# A helical minibinder against a DUF1877 domain

The starting design was a 63-residue minibinder with three helices, modelled against a DUF1877 domain-containing protein from the PVC group of bacteria. No binding was measured; all structures and outcomes here are computer predictions.

Target sequence: MGMIGCFCALEDEDLEAIIHEPRRVHLLWDDSIPPRRQPSWLARLFGAKLHPETEVDSWQLSKPVSETDVDKAWHGIHFLLTGTDWEGEGPEAFIVHGGQEIAEEVGYGYPRGFTSQEVKEIDAVLSSMDAQNLYDNADPAEFAKYGIYPEVWKDEPKEECIGYVTEYFQQLQAFVSETAASNRAMIVYLG

Starting design: DERLREFKRTPEFQSFYRVMIKRYFEKGLGGKFFRRMDELDEAEDFDEEYFRRLVREMERELE

In silico complex, binder last:
């Protein structure tokens, strides 16, 4: 159990359809789009209205998606890319920032979508980096100092904790590179 | 379990998540915030009282 960094490659047209109707994001994992959630009893007390129960959305993905995850390494990768525990601007911060929010609760926080052009910008940043160089320059004491999830940096040898992060970085780098080369968009979420 | 999954879908939980993640990261406690979320996901008997206790503990960490 833990907070898993997840990535899904899809067509730009499918991302656009999901942004316009966020409930469609469930088709990444499920066979159908769930009905609109009814307002809570509290919201109804303050005037929220029930949605029509017969509203059916038969939308389908135009092509199968590809997906990967980096397990709990997402925060460590963010730190390697940006030098911060949460801050960052531009494509190097894509794991926790950027893209377009998809207003549908599927885990912790909303998923975020990046167009194929935005994925190419991310790819340009990641392709400029080398996993061995990131490993060699990383200091577990800095990870511990900045409180990087899952907070194992003081207790494990570098080759186990930082090596874990850089191995997942390499996997993510390859996934983003292939996604960019295929002119596909990407959805990022914590699961 | 099912009560937790249902609660996490509410706007109230999403508001809590957004507010608390910001507060924890402002104090350099980001990793601890996500450890608290792991703790929440492992709750055996989730109910409103459990969540209130968790929030009180989190508030004390931010003091």
């Amino acid at each position: 159990m833990g907070m898993i960094g997840c990535f899904c490659a899809l067509e730009d047209e499918d991302l656009e359809a999901i942004i316009h109707e966020p409930r469609r994001v469930h088709l990444l994992w499920d066979d159908s789009i769930p009905p609109r959630r009814q307002p809570s009893w509290l919201a109804r007390l303050f005037g929220a209205k029930l949605h029509p129960e017969t509203e059916v959305d038969s939308w389908q993905l135009s092509k199968p998606v590809s997906e990967t995850d980096v397990d709990k390494a997402w925060h460590g990768i963010h730190f390697l890319l940006t030098g911060t525990d949460w801050e960052g601007e531009g494509p190097e911060a894509f794991i926790v920032h950027g893209g377009q929010e998809i207003a549908e609760e599927v885990g912790y926080g909303y998923p975020r979508g990046f167009t194929s052009q935005e994925v190419k910008e991310i790819d340009a940043v990641l392709s400029s980096m080398d996993a061995q160089n990131l490993y060699d320059n990383a200091d577990p004491a800095e990870f511990a100092k900045y409180g990087i999830y899952p907070e194992v940096w003081k207790d494990e040898p570098k080759e186990e904790c930082i090596g874990y992060v850089t191995e997942y970085f390499q996997q993510l780098q390859a996934f983003v590179s292939e996604t960019a080369a295929s002119n596909r968009a990407m959805i990022v979420y914590l699961g | 379990d099912e009560r937790l999954r249902e609660f996490k879908r509410t706007p109230e939980f999403q508001s809590f998540y957004r507010v608390m993640i910001k507060r924890y990261f402002e104090k350099g406690l980001g990793g601890k915030f996500f450890r608290r979320m792991d703790e929440l996901d492992e709750a055996e008997d989730f109910d409103e009282e459990y969540f209130r206790r968790l929030v009180r503990e989190m508030e004390r960490e931010l003091e």

The binder sat mostly against target loops. K8 in helix 1, F13 and Y17 in helix 2, and M37 and D41 in helix 3 gathered around target Y108. Further along helix 2, R18 formed a salt bridge with target E101, I21 rested on target W86, and F25 met target H75, D85 and W86. Helix 3 placed F34 among target M3, W74, Y149 and L190.

Each trial was compared with the parent sequence, meaning the best design up to that point.

## Helix 3 and the surface around target Y108

Carrying K32E, the binder in trial 1 was predicted to bind more weakly than the parent sequence. K32, in helix 3, had only grazed target E151, and the variant had no reliable placement on the target. Reversing the charge may have turned a loose attraction into repulsion.

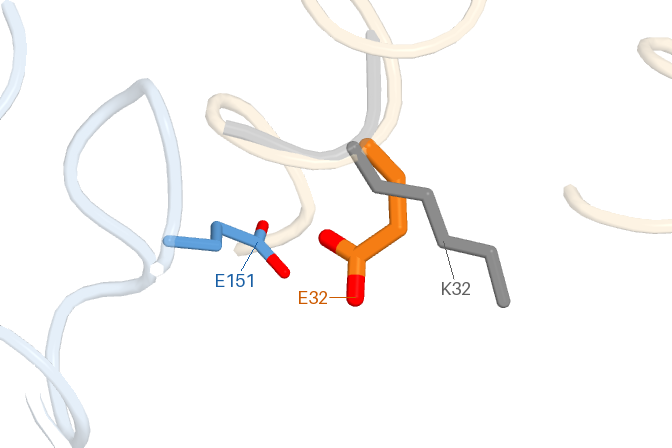
K32E beside target E151, with the old side chain in gray, the new one in orange and target residues in blue. The close-ups each come from a single predicted structure, whose polar contacts are dashed; the discussion ignores those that don't recur across predictions.

Predicted binding after Y17F and D47T, in trial 2, was weaker. Y17 had lain against target Y108 and G109, while D47 occupied a binder loop with no lasting target contact. One substitution removed a hydroxyl and the other a charge, but without a dependable pose the loss could not be traced to either.

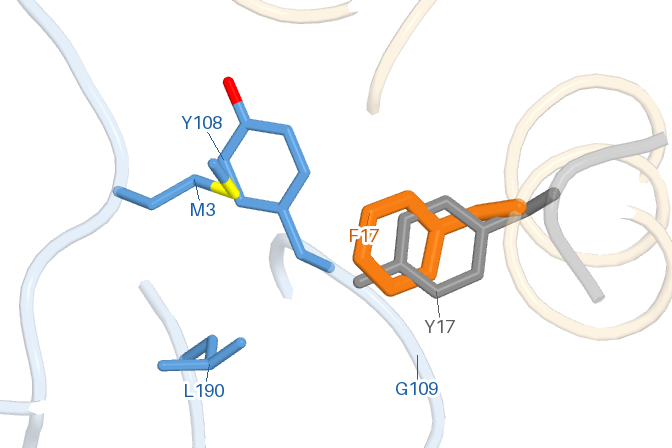
Y17F with target M3, Y108, G109 and L190.

Trial 3 brought R9L, F13Y, Y17L and F34S, which together worsened modelled binding. R9L removed a positive charge beside target R37, while F13Y and Y17L altered rings touching target Y108. F34S put a small polar group among the target's hydrophobic side chains. That lost packing was a plausible cost, though it was not isolated and the complex was left unresolved.

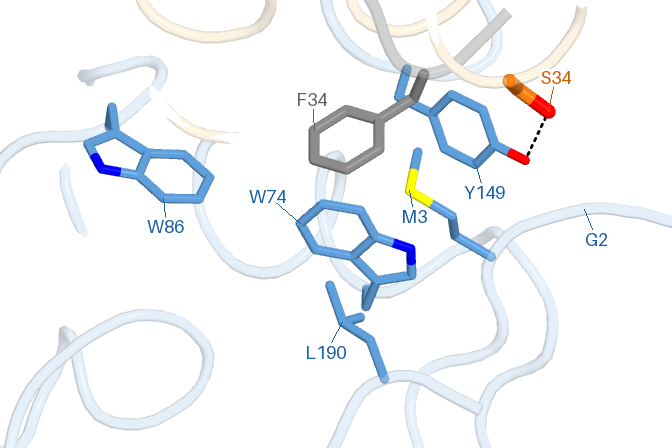
F34S with target M3, W74, W86, Y149 and L190.

When the binder took on R9D and G30L in trial 4, the result was a large predicted loss of binding. Aspartate might have seemed a better neighbor than arginine for target R37, but it was also much shorter. G30 had just skimmed target G147, where leucine may have lacked room. No convincing pose emerged to distinguish these possibilities.

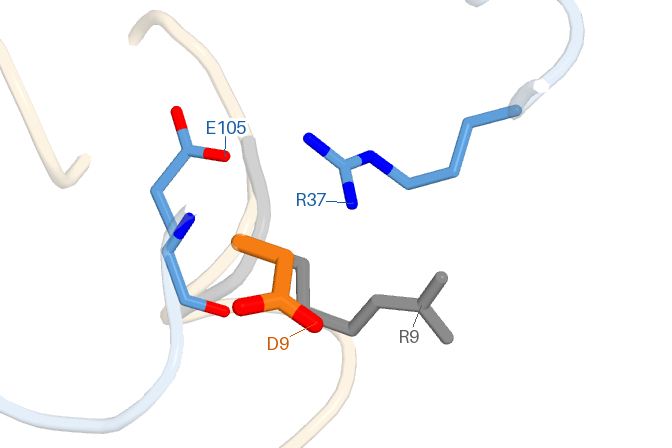
R9D near target R37 and E105, with the variant overlaid on the earlier design's pose.

For Y17E, G31A, K32V and D38Q in trial 5, the prediction was greatly weakened binding. A charge replaced the ring against target Y108, and valine replaced the lysine near target E151. G31 had made a backbone hydrogen bond with target G147, a close approach that even a methyl group might disturb. D38 had hydrogen-bonded to target Y149, and glutamine changed both its reach and charge. The variant could not be placed reliably, and the starting design remained the parent sequence.

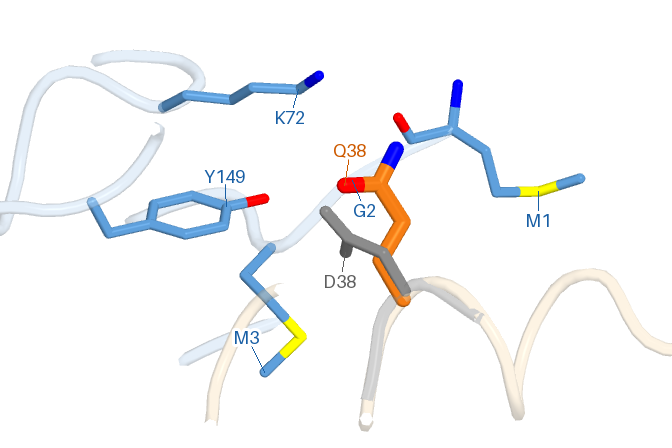
D38Q near target G2, M3 and Y149, with the variant overlaid on the earlier design's pose.

## Helix 2 along target E101 and W86

With K22D in place in trial 6, predicted binding was about the same as for the parent sequence. Neither lysine nor aspartate kept up contact with the target from this helix 2 position, which probably explained why a charge reversal was tolerated. The substitution was not carried forward from this trial.

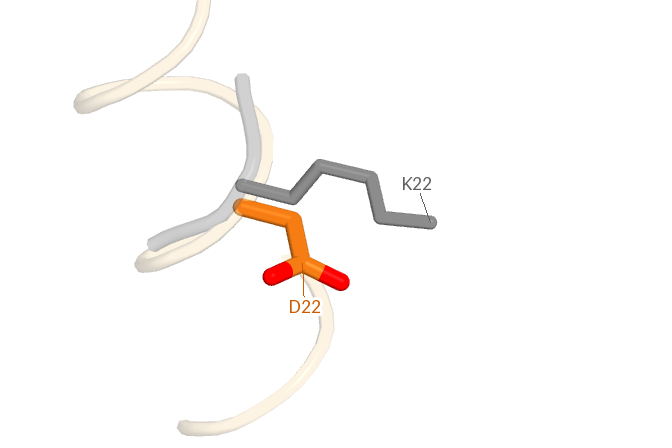
K22D, with no target residue near enough to be drawn.

Carrying E6R and R18E, the binder in trial 7 formed a stronger predicted interaction than the parent sequence. Position 6, in helix 1, stayed clear of the target. R18E gave up the salt bridge with target E101 and only brushed target Y110, while binder P11 gained contact with target R37 and binder F13 with target G107. A small resettling may have outweighed the lost bridge, but neither substitution could be credited alone. Both entered the parent sequence.

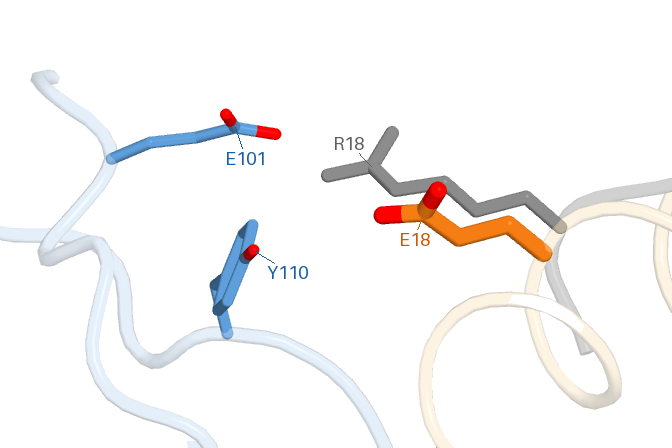
R18E with target E101 and Y110.

Predicted binding after I21R, in trial 8, was much stronger. Both side chains rested against target W86, so the contacts alone did not explain the gain. Arginine can lay its long chain and flat, positive tip over a tryptophan ring, and it may also have suited a neighborhood containing target D85. I21R joined the parent sequence.

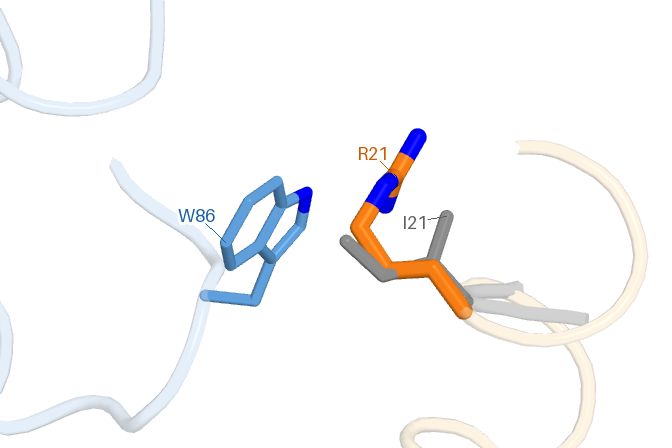
I21R against target W86.

## The side chains facing target Y108 and W86

Trial 9 introduced F13I and F25S, which sharply worsened modelled binding. The binder shifted, and I13 met target L42 where F13 had met target Y108. S25 hydrogen-bonded to target D85 but no longer covered target H75 and W86. Binder F33 and F34 moved onto target Y108 and binder E48 reached target W41, while binder K8, R9 and Q14 lost contacts. This suggested that one or both of the original rings had helped set the binder's position.

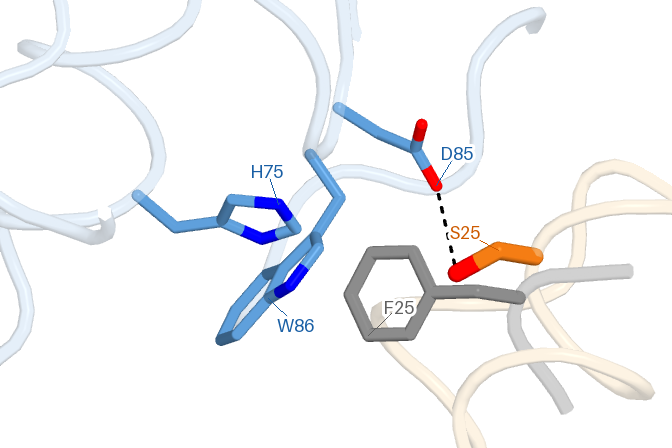
F25S with target H75, D85 and W86.

When the binder took on F13V, Y17A, F25W and G28I in trial 10, the expected result was a severe loss of binding. The first two stripped rings from around target Y108. The others added bulk, at the contact with target W86 and in a binder loop that passed close to target D85, Y146 and G147. Lost packing and crowding were both possible, and no trustworthy pose separated them.

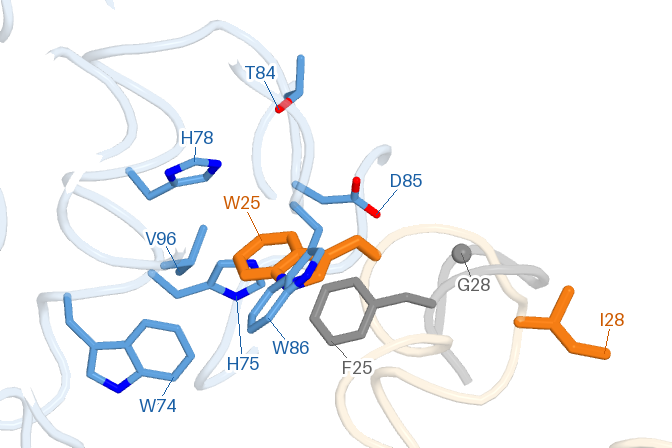
F25W and G28I near target H75, D85 and W86, with the variant overlaid on the earlier design's pose.

For R21V and F25H in trial 11, the computed outcome was much weaker binding. V21 still touched target W86, but without arginine's length or charge. H25 also kept that contact and hydrogen-bonded to target E87, yet left target H75 and D85. Binder F34 traded target L190 for H75, binder R35 and D38 lost some packing, and binder E18 drew near the like-charged target E101. As in trial 9, a new hydrogen bond at position 25 was not enough to offset the accompanying changes.

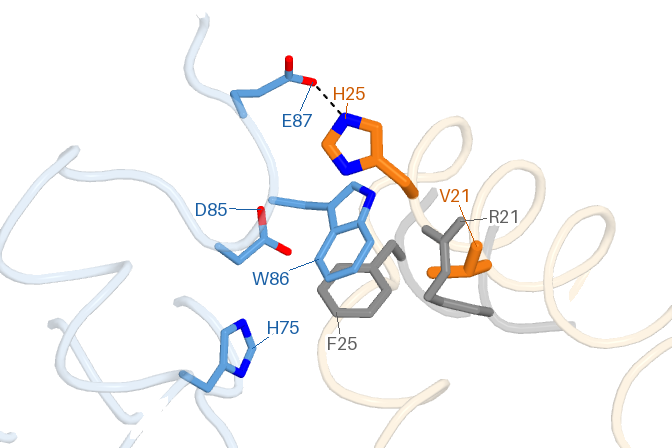
R21V and F25H with target H75, D85, W86 and E87.

With F13K and Y17I in place in trial 12, predicted binding was far weaker than for the parent sequence. Both rings had lain against target Y108. A flexible, charged lysine and a branched isoleucine probably could not reproduce their broad surfaces, although no secure pose was available to show this.

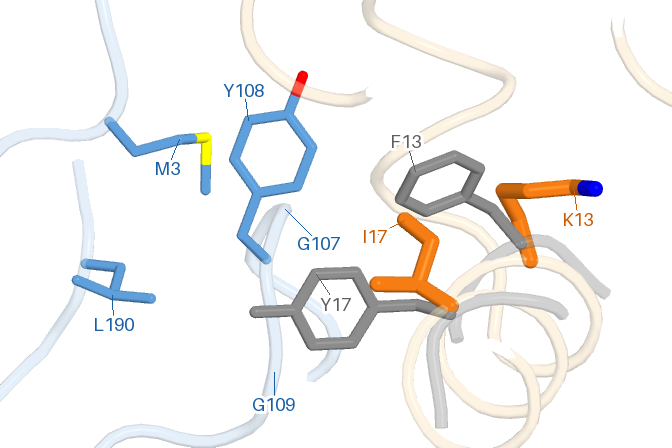
F13K and Y17I near target G107, Y108 and G109, with the variant overlaid on the earlier design's pose.

Carrying P11E, Q14R, Y17F and F25W, the binder in trial 13 formed a far weaker predicted interaction. P11 had touched target R37, and Q14 had lain along target E105, G109 and Y110, hydrogen-bonding to the G109 backbone. The new charges looked complementary to target R37 and E105, but may have cost that close fit. The rings at binder positions 17 and 25 changed too, and the uncertain pose left the cause open.

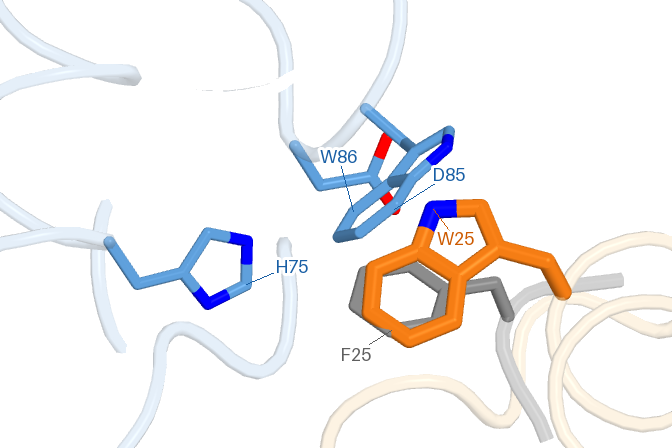
F25W with target H75, D85 and W86.

Predicted binding after K8L, Y17F, F25S and K32Y, in trial 14, was much weaker. The substitutions changed two neighbors of target Y108, removed the ring against target W86, and took away the positive charge near target E151. No stable placement was found. F25S had now appeared in two sharply weakened variants, though never alone.

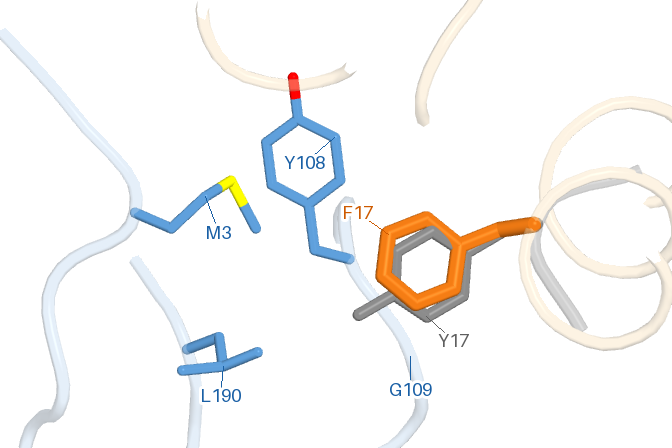
Y17F near target M3, Y108, G109 and L190, with the variant overlaid on the earlier design's pose.

Trial 15 combined K8R, K32H, M37H and D41I, which greatly worsened modelled binding. K8R kept its charge beside target Y108, whereas K32H largely removed the one near target E151. M37H put a rigid, polar ring where flexible methionine had fitted against target M3 and Y108, and isoleucine could not supply D41's hydrogen bond to Y108. These last two were plausible costs, but the pose was too uncertain to tell. The trial 8 design remained the parent sequence.

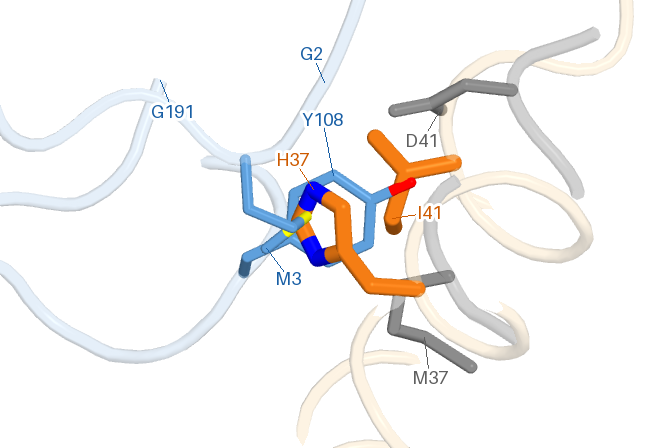
M37H and D41I near target G2, M3 and Y108, with the variant overlaid on the earlier design's pose.

## Binder position 17 and the N-terminal end

When the binder took on Y17F alone in trial 16, the result was essentially no change in predicted binding. Phenylalanine lay against target Y108 and G109 as tyrosine had, so the hydroxyl appeared dispensable. The losses in trials 2, 13 and 14 therefore more likely arose from the accompanying substitutions or their combinations, although trial 2 had a different parent. The parent sequence stayed as it was.

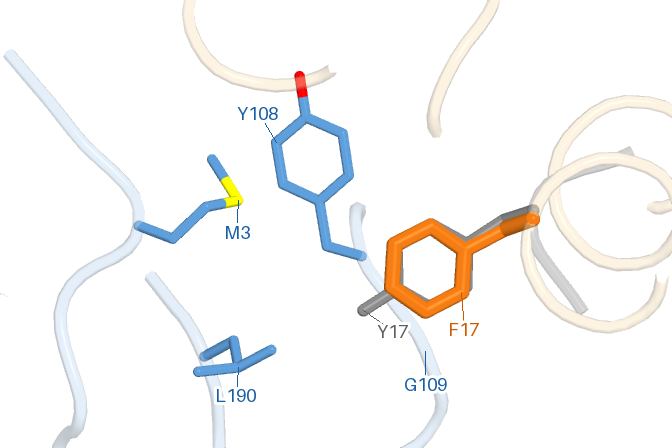
Y17F with target M3, Y108, G109 and L190.

For D1S, R5E, Y17F and K22D in trial 17, the prediction was improved binding. F17 preserved the packing on target Y108 and G109, and binder positions 1, 5 and 22 made no persistent target contact before or after. Binder R35 gained packing on target P150, while binder E18 came near target E101 despite their shared charge. Y17F and K22D had each been neutral alone, pointing to the N-terminal changes or a combined effect, but the contacts offered no clear explanation. All four were kept.

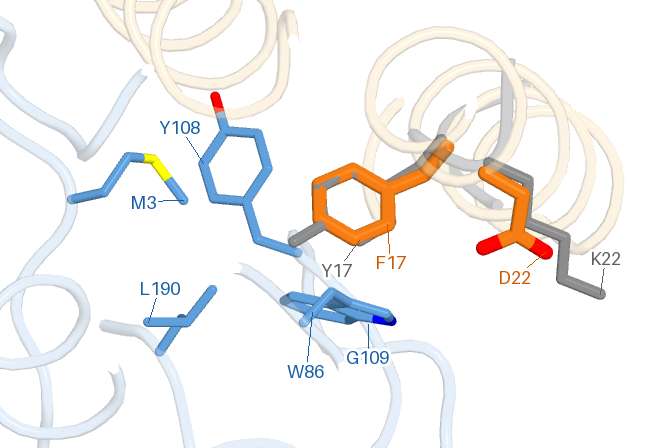
Y17F and K22D with target M3, W86, Y108, G109 and L190.

## The whole interface

The trial 17 design was the best overall, with a confidently modelled interface and far better predicted binding than the start. It carried D1S, R5E, E6R, Y17F, R18E, I21R and K22D.

Final design: SERLERFKRTPEFQSFFEVMRDRYFEKGLGGKFFRRMDELDEAEDFDEEYFRRLVREMERELE

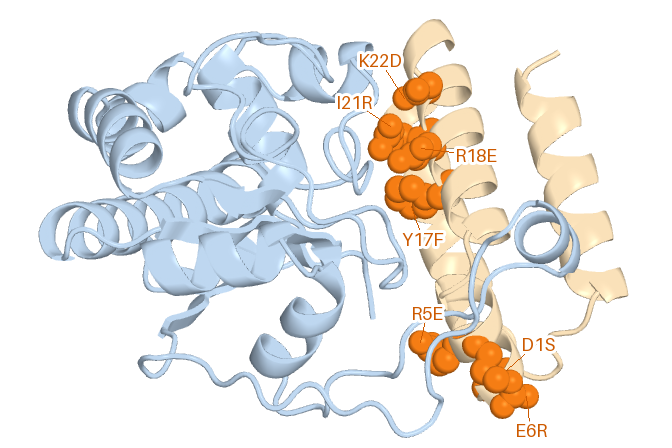
The final complex, with the target in pale blue, the binder in pale orange and side chains that differ from the start as orange spheres.

The predictions favored enclosing target Y108 with aromatic rings at binder positions 13 and 17, supported by K8, M37 and a hydrogen bond from D41. Either tyrosine or phenylalanine served at 17. At target W86 they favored arginine at binder position 21, the clearest single gain, beside phenylalanine at 25.

On binder helix 3, the favored designs kept F34 in the target's hydrophobic patch, G31 close to target G147, and D38 hydrogen-bonded to target Y149. Positive side chains suited the area near target E151, which formed a salt bridge with binder R35 in the final model. The original bridge to target E101 was not required.

The predictions argued against an acidic residue at binder position 32. They also disfavored variants that removed the interface rings, replaced F25 or enlarged the binder's glycines at 28, 30 and 31, though those warnings came from combined substitutions and were less certain for any one position.